Target, the DUF6504 domain-containing protein from Chloroflexota: MRKKTYDEPIEVQKKRFGYFPQTFLWRGRRYDVHAVERCWTVSRGRLRRRVQRLCFRVRCAEGTFDLYQDLVGNTWHLEKVLTR

Starting nanobody, numbered sequentially along its chain: QVQLQESGGGLVQAGGSLRLSCTTSGFTSDIQVVSWFRQAPGEEREFVGAIFLVIGGTYYADSVKGRFTISRDNAKNTFYLQMNSLKTEDTAVYYCAAGRIISLPLGSPKNYDYWGQGTQVTVSS

Predicted starting complex, target first:
Amino acid sequence: MRKKTYDEPIEVQKKRFGYFPQTFLWRGRRYDVHAVERCWTVSRGRLRRRVQRLCFRVRCAEGTFDLYQDLVGNTWHLEKVLTR
Amino acid sequence: QVQLQESGGGLVQAGGSLRLSCTTSGFTSDIQVVSWFRQAPGEEREFVGAIFLVIGGTYYADSVKGRFTISRDNAKNTFYLQMNSLKTEDTAVYYCAAGRIISLPLGSPKNYDYWGQGTQVTVSS
């Protein structure tokens, strides 16, 4: 499995069930999510008292991507591309 | 060995309330969702609602939204389905199920890895 690490903004155009990215735009291309393979949180800062990111490993036709929502800024990002 | 066991089913009058329990054991950290399904005689299993274990949110089928609530008690390893304002159409065997992947759509039973054996709910008019 190959991965490439990014930290690029994305536009989540649709959410499913109110929580999960269903459709997102990255570098001008639309991606449709078929499954959320993993969801986790990242907490940072002193004492790790606050969840800062909601992270999603999503499966699309083009491959698997790690996305996150930055809860402080309420923005979405692509962190990794995982290819097989 | 992941196990789920439903309890709390029974006979109730229309307009009444009932709380189902799904007691779990052996849950691994890769379990992402617990959902309730129901199956009336002669019908396929129907999605009722879900609780997402990492984000803590819930989602409900339109037919039960506003009447049913899913909650969790981590100390008891138990998920609950609180059913209010019950209708005769809610009569079914109710199942809890757990999945390691949150598939879209949520309502497909094949996307769940572990199932309980079911508990009967009968709503009389």

All structures and binding outcomes described here are computed predictions, not laboratory measurements.

## Variant 1: p.Phe52Leu

The CDR2 substitution p.Phe52Leu scored far below the starting design. The binder's Phe52 had nestled among the target's Phe17, Tyr19 and Phe20, whereas with leucine the nanobody could not be placed reliably. This aromatic cluster probably needs a broad, flat ring against it.

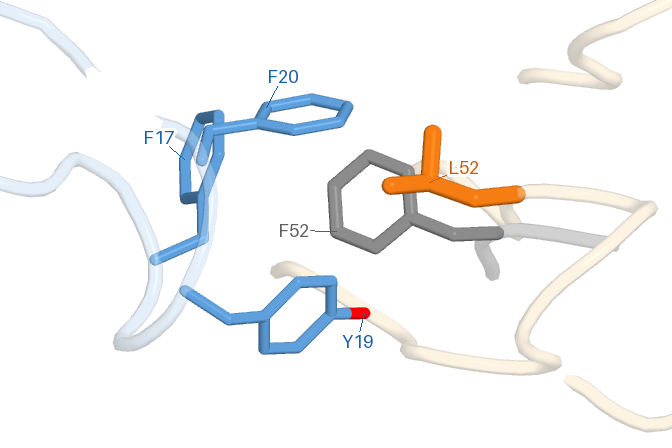
The p.Phe52Leu site, with the old side chain gray, the new one orange, and target Phe17, Tyr19 and Phe20 blue. The close-ups each come from a single predicted structure, whose polar contacts are dashed; the description keeps to bonds found in a majority of the models.

## Variant 2: p.Val54Ala

With p.Val54Ala in CDR2, the nanobody scored level with the starting design, so valine stayed. Alanine retained valine's contact with target Cys39 but not Trp40, and binder Ile55 lost target Leu54. These contacts apparently contributed little.

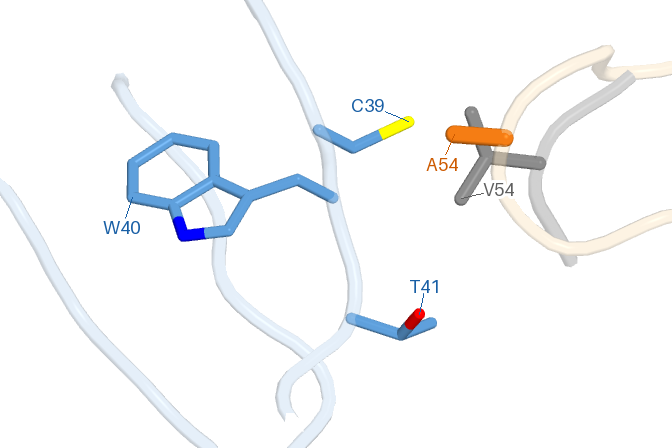
Binder p.Val54Ala beside target Cys39, Trp40 and Thr41.

## Variant 3: p.Phe52Leu, p.Ile102Val, p.Leu104Ile, p.Leu106Ile

Combining p.Phe52Leu with the CDR3 substitutions p.Ile102Val, p.Leu104Ile and p.Leu106Ile was predicted to destabilize the complex. The original residues had all touched the target's aromatic cluster, and binder Ile102 and Leu104 had formed backbone hydrogen bonds with target Val36 and His34, respectively. No dependable binding geometry emerged, so contacts cannot explain why the drop was smaller than with p.Phe52Leu alone.

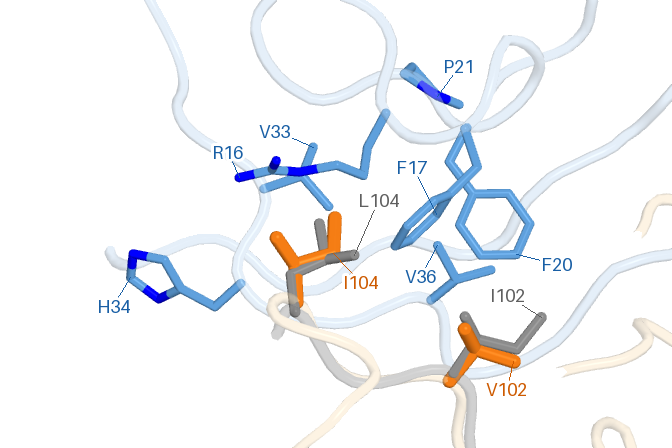
Binder p.Leu104Ile and p.Ile102Val near target Arg16, Phe20, His34 and Val36.

## Variant 4: p.Gly57Arg

The CDR2 variant p.Gly57Arg scored below the starting design. Glycine had only grazed target Tyr19, while arginine lay against it. That added contact does not explain the decline, though the loop may have needed glycine's backbone freedom.

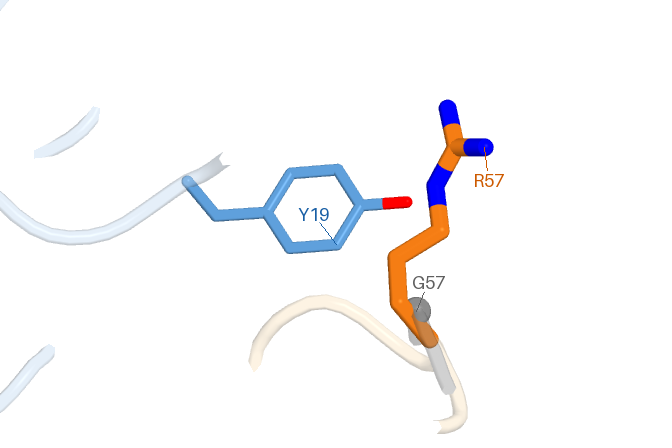
Binder p.Gly57Arg next to target Tyr19.

## Variant 5: p.Phe52Val

Introducing p.Phe52Val was predicted to destabilize the complex greatly. Phenylalanine's fit against target Phe17, Tyr19 and Phe20 gave way to an uncertain placement of the nanobody. Valine, like leucine, is nonpolar, suggesting that hydrophobicity alone cannot replace the ring.

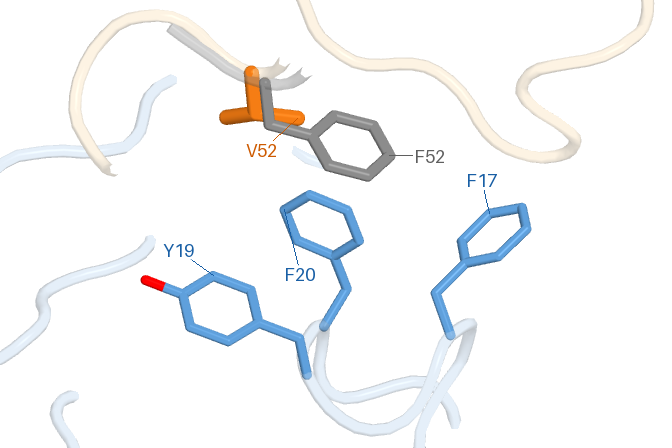
Binder p.Phe52Val facing target Phe17, Tyr19 and Phe20.

## Variant 6: p.Ile55Met

In CDR2, p.Ile55Met left predicted stability about unchanged and was not kept. Isoleucine had contacted target Tyr19, Phe20, Cys39 and Leu54, of which methionine retained Tyr19 and Leu54. A flexible nonpolar chain seemed an adequate stand-in on this hydrophobic surface.

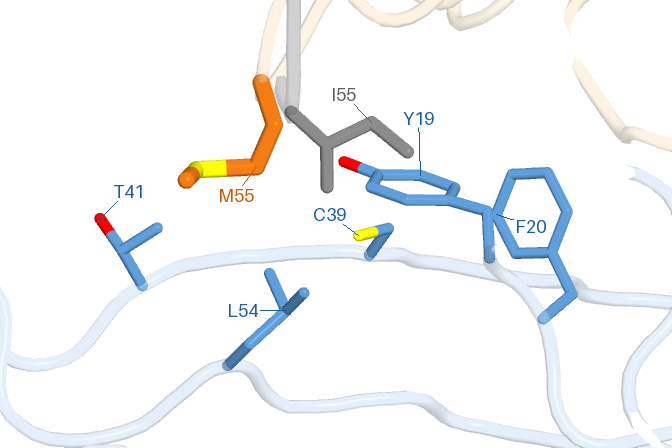
Binder p.Ile55Met among target Tyr19, Phe20, Cys39 and Leu54.

## Variant 7: p.Pro105Lys

The CDR3 substitution p.Pro105Lys scored above the starting design and was carried forward. Neither proline nor lysine touched the target consistently, but their neighbors' contacts shifted. Binder Leu104 gained a backbone hydrogen bond to target Arg16 and left target Phe17, which binder Ile102 now reached. Proline restricts the backbone, so replacing it may have let the loop settle more favorably.

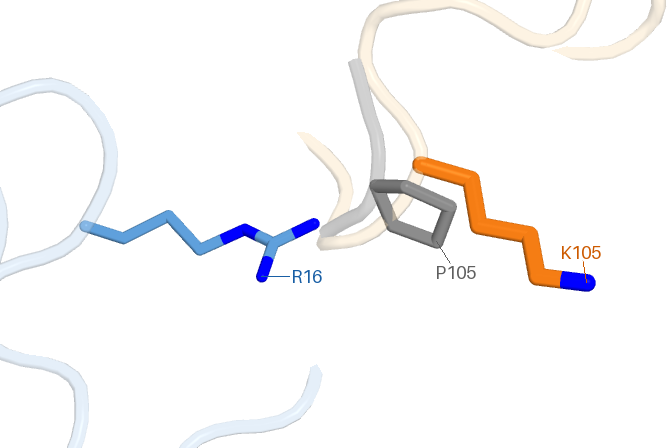
Binder p.Pro105Lys with target Arg16.

## Variant 8: p.Ile101Leu

With p.Ile101Leu in CDR3, the nanobody scored on a par with the best design so far, and isoleucine stayed. In that design it only brushed target Ala35, Val36 and Arg59, while leucine brushed Val36. Exchanging similar side chains at such a loose contact probably mattered little.

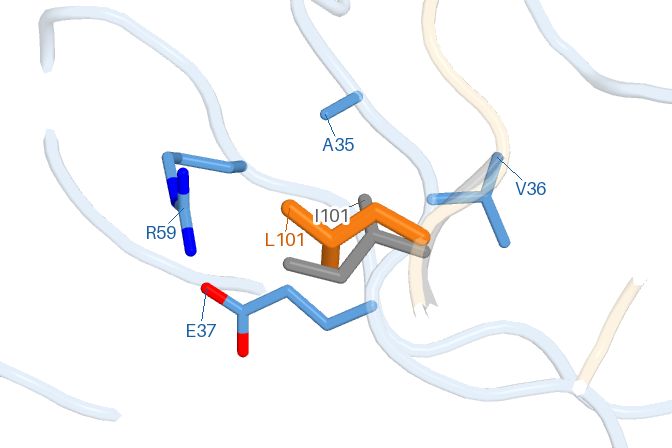
Binder p.Ile101Leu near target Ala35, Val36, Glu37 and Arg59.

## Variant 9: p.Leu104Tyr

In CDR3, p.Leu104Tyr was predicted to stabilize the complex and joined p.Pro105Lys in the best design so far. Tyrosine preserved leucine's contacts with target Arg16 and His34 and extended to Phe20, Pro21, Gln22, Val33, Ala35 and Val36. It also hydrogen-bonded to the target backbone at Pro21 and His34. Its ring probably filled space between the target's strands, with the hydroxyl offering a polar anchor that leucine lacks.

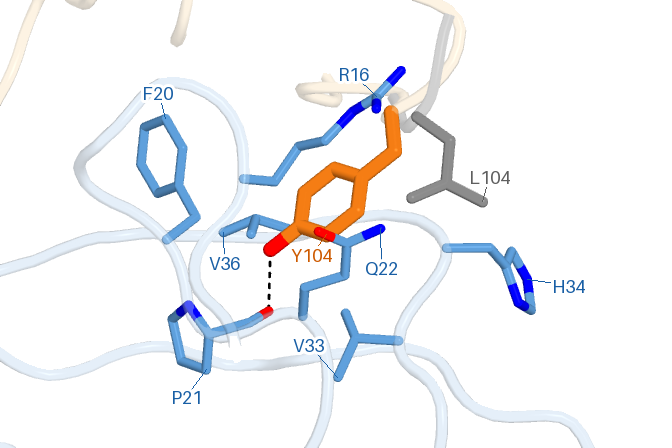
Binder p.Leu104Tyr among target Arg16, Phe20, Pro21, Gln22, Val33, His34 and Val36.

## Variant 10: p.Gln32Val, p.Ile55Met, p.Tyr59Leu, p.Tyr104Gln

Together, p.Gln32Val in CDR1, p.Ile55Met and p.Tyr59Leu in CDR2, and p.Tyr104Gln in CDR3 scored below the best design so far. Binder Gln104 merely skimmed target Arg16, giving up tyrosine's network, and binder Val32 lost glutamine's hydrogen bond to the backbone of target Cys39. The binder's Met55 and Leu59 preserved the earlier contacts, but its Thr58 no longer bonded to target Tyr19. Losing Tyr104 is a plausible cause, although it was not isolated.

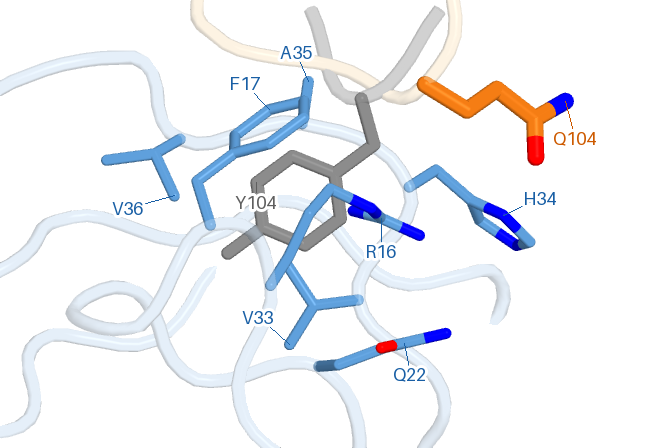
Binder p.Tyr104Gln near target Arg16, Gln22, Val33 and His34.

## Variant 11: p.Phe52Leu, p.Val54Met, p.Ile55Tyr, p.Ile101Phe

The combination of p.Phe52Leu, p.Val54Met, p.Ile55Tyr and p.Ile101Phe scored far below the best design so far. The replaced residues had met the target's aromatic cluster, Glu37, Cys39, Trp40 and Leu54, but the variant had no trustworthy placement. Losing binder Phe52 could have been enough, so the bulkier newcomers cannot be judged individually.

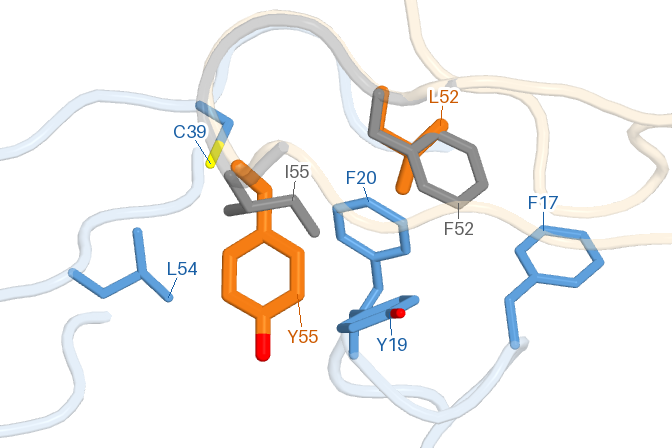
Binder p.Ile55Tyr and p.Phe52Leu, overlaid on the earlier design's pose, with target Phe17, Tyr19, Phe20, Cys39 and Leu54.

## Variant 12: p.Thr58Lys

Predicted stability held steady with p.Thr58Lys in CDR2, which was not adopted. Both residues made the backbone hydrogen bond to target Tyr19. A main-chain interaction can survive a change of side chain, which likely explains the tolerance.

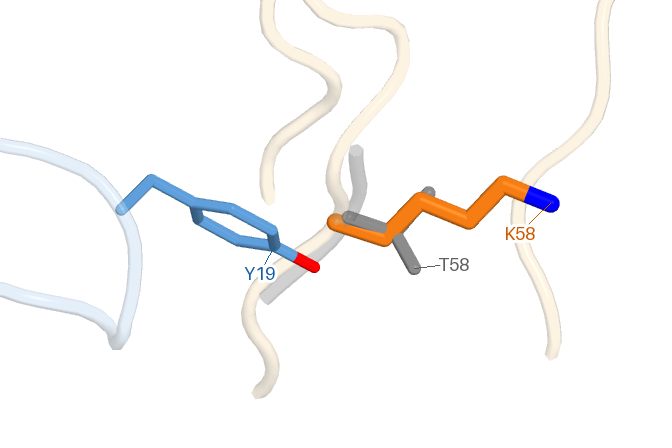
Binder p.Thr58Lys beside target Tyr19.

## Variant 13: p.Thr58Ala, p.Tyr104Leu, p.Lys105Asn, p.Lys110Arg

Making p.Thr58Ala, p.Tyr104Leu, p.Lys105Asn and p.Lys110Arg at once was predicted to destabilize the complex. Binder Ala58 kept the backbone bond, and CDR3 positions 105 and 110 still made no lasting target contact. Leucine at 104 touched target Arg16, Val33 and His34 but lacked tyrosine's wider reach and its bonds to target Pro21 and His34. That reversal probably contributed, given variant 9.

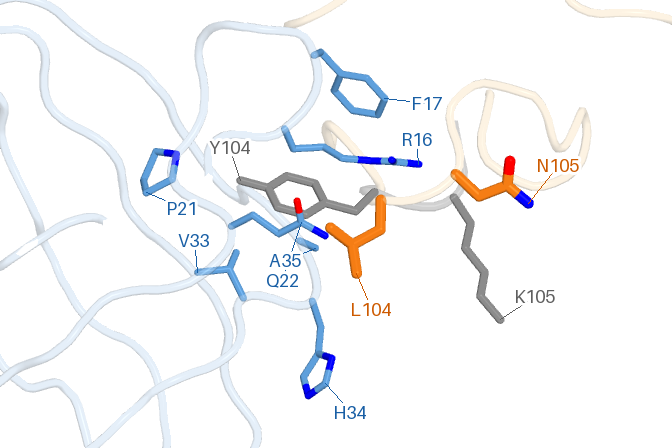
Binder p.Tyr104Leu and p.Lys105Asn with target Arg16, Pro21, Val33 and His34.

## Variant 14: p.Gln32Asp, p.Val54Tyr, p.Ile101Ser, p.Tyr104Trp

A variant carrying p.Gln32Asp, p.Val54Tyr, p.Ile101Ser and p.Tyr104Trp scored far below the best design so far. Binder Asp32 lost the hydrogen bond to target Cys39 and placed a negative charge near target Glu37. Binder Trp104 made broad contact but bonded to the target backbone at Val33 instead of Pro21 and His34, while binder Tyr54 and Ser101 kept their predecessors' partners. Charge repulsion and altered hydrogen bonding may both have hurt, but their effects cannot be separated.

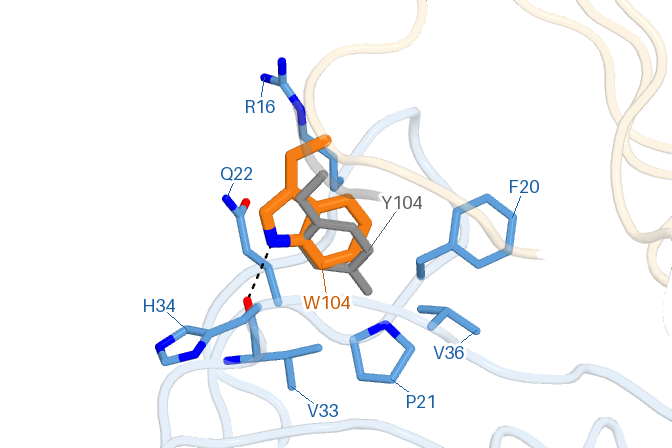
Binder p.Tyr104Trp among target Arg16, Phe20, Pro21, Val33 and His34.

## Variant 15: p.Phe52Ala

On its own, p.Phe52Ala was predicted to destabilize the complex severely. Alanine touched target Phe20 but lost Phe17 and Tyr19, and the bond from binder Thr58 to target Tyr19 disappeared. As with leucine and valine, the missing ring seems the likeliest reason.

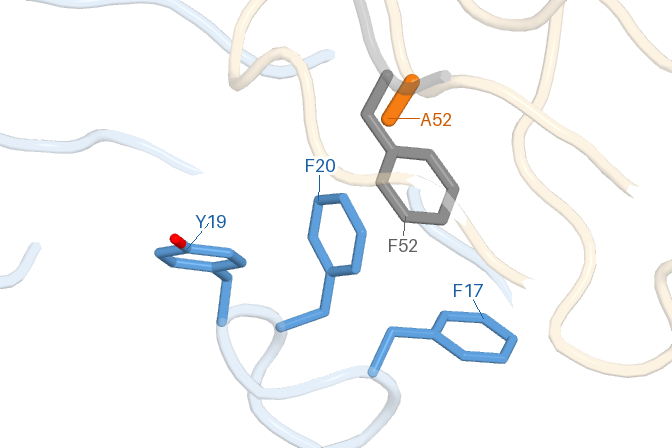
Binder p.Phe52Ala opposite target Phe17, Tyr19 and Phe20.

## Variant 16: p.Val54Gly, p.Gly99Ser, p.Gly107Pro, p.Pro109Gly

Joining p.Val54Gly in CDR2 with p.Gly99Ser, p.Gly107Pro and p.Pro109Gly in CDR3 scored above the best design so far, and all were kept. Binder Pro107 gained contact with target Phe17, whereas binder Gly54 only grazed target Cys39, Trp40 and Thr41. Binder positions 99 and 109 still had no steady partner. Elsewhere, binder Gln32, Ile55 and Ile101 picked up target Glu37, Trp40 and Ala35, respectively. Redistributing glycine and proline may have reshaped the loops, but no single substitution can take the credit.

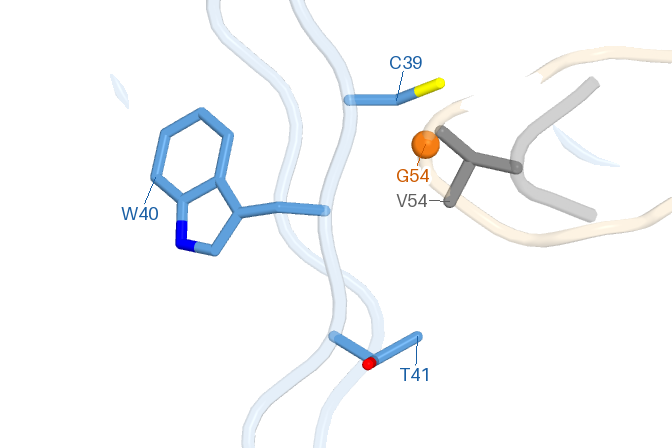
Binder p.Val54Gly near target Cys39, Trp40 and Thr41.

## The final design

Variant 16 was the best overall and scored far above the starting design. It carried p.Val54Gly, p.Gly99Ser, p.Leu104Tyr, p.Pro105Lys, p.Gly107Pro and p.Pro109Gly, and its interface was predicted with confidence.

Final sequence: QVQLQESGGGLVQAGGSLRLSCTTSGFTSDIQVVSWFRQAPGEEREFVGAIFLGIGGTYYADSVKGRFTISRDNAKNTFYLQMNSLKTEDTAVYYCAASRIISYKLPSGKNYDYWGQGTQVTVSS

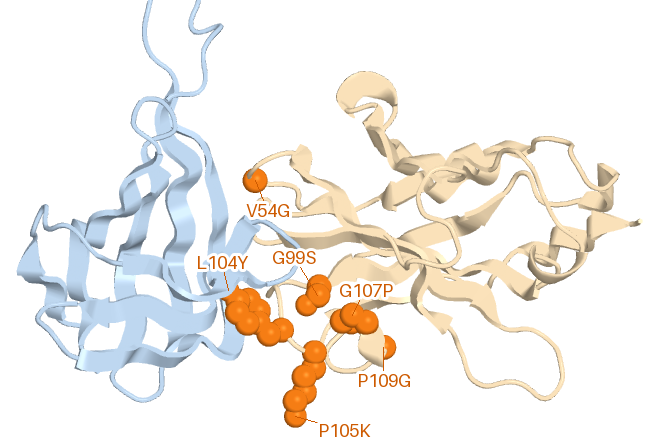
The whole final complex, with the target pale blue, the binder pale orange, and side chains that differ from the start as orange spheres.

## What this target wants from a binder

The predictions favored two aromatic anchors on the binder: phenylalanine at 52, against target Phe17, Tyr19 and Phe20, and tyrosine at 104, spanning the target strands that carry Pro21 and His34. Around them, binder Ile55, Tyr59, Ile102, Leu106 and Pro107 covered the aromatic cluster with largely nonpolar surfaces. Binder Gln32, Thr58 and Ile102 supplied hydrogen bonds to target Cys39, Tyr19 and Val36, respectively.

On the binder, the predictions tolerated a small residue at 54, methionine at 55, lysine at 58 and leucine at 101. They preferred lysine to proline at 105, probably through loop shape. They disfavored arginine at 57, every combination that replaced Gln32 or Tyr104, and, most clearly, a smaller aliphatic side chain in place of Phe52.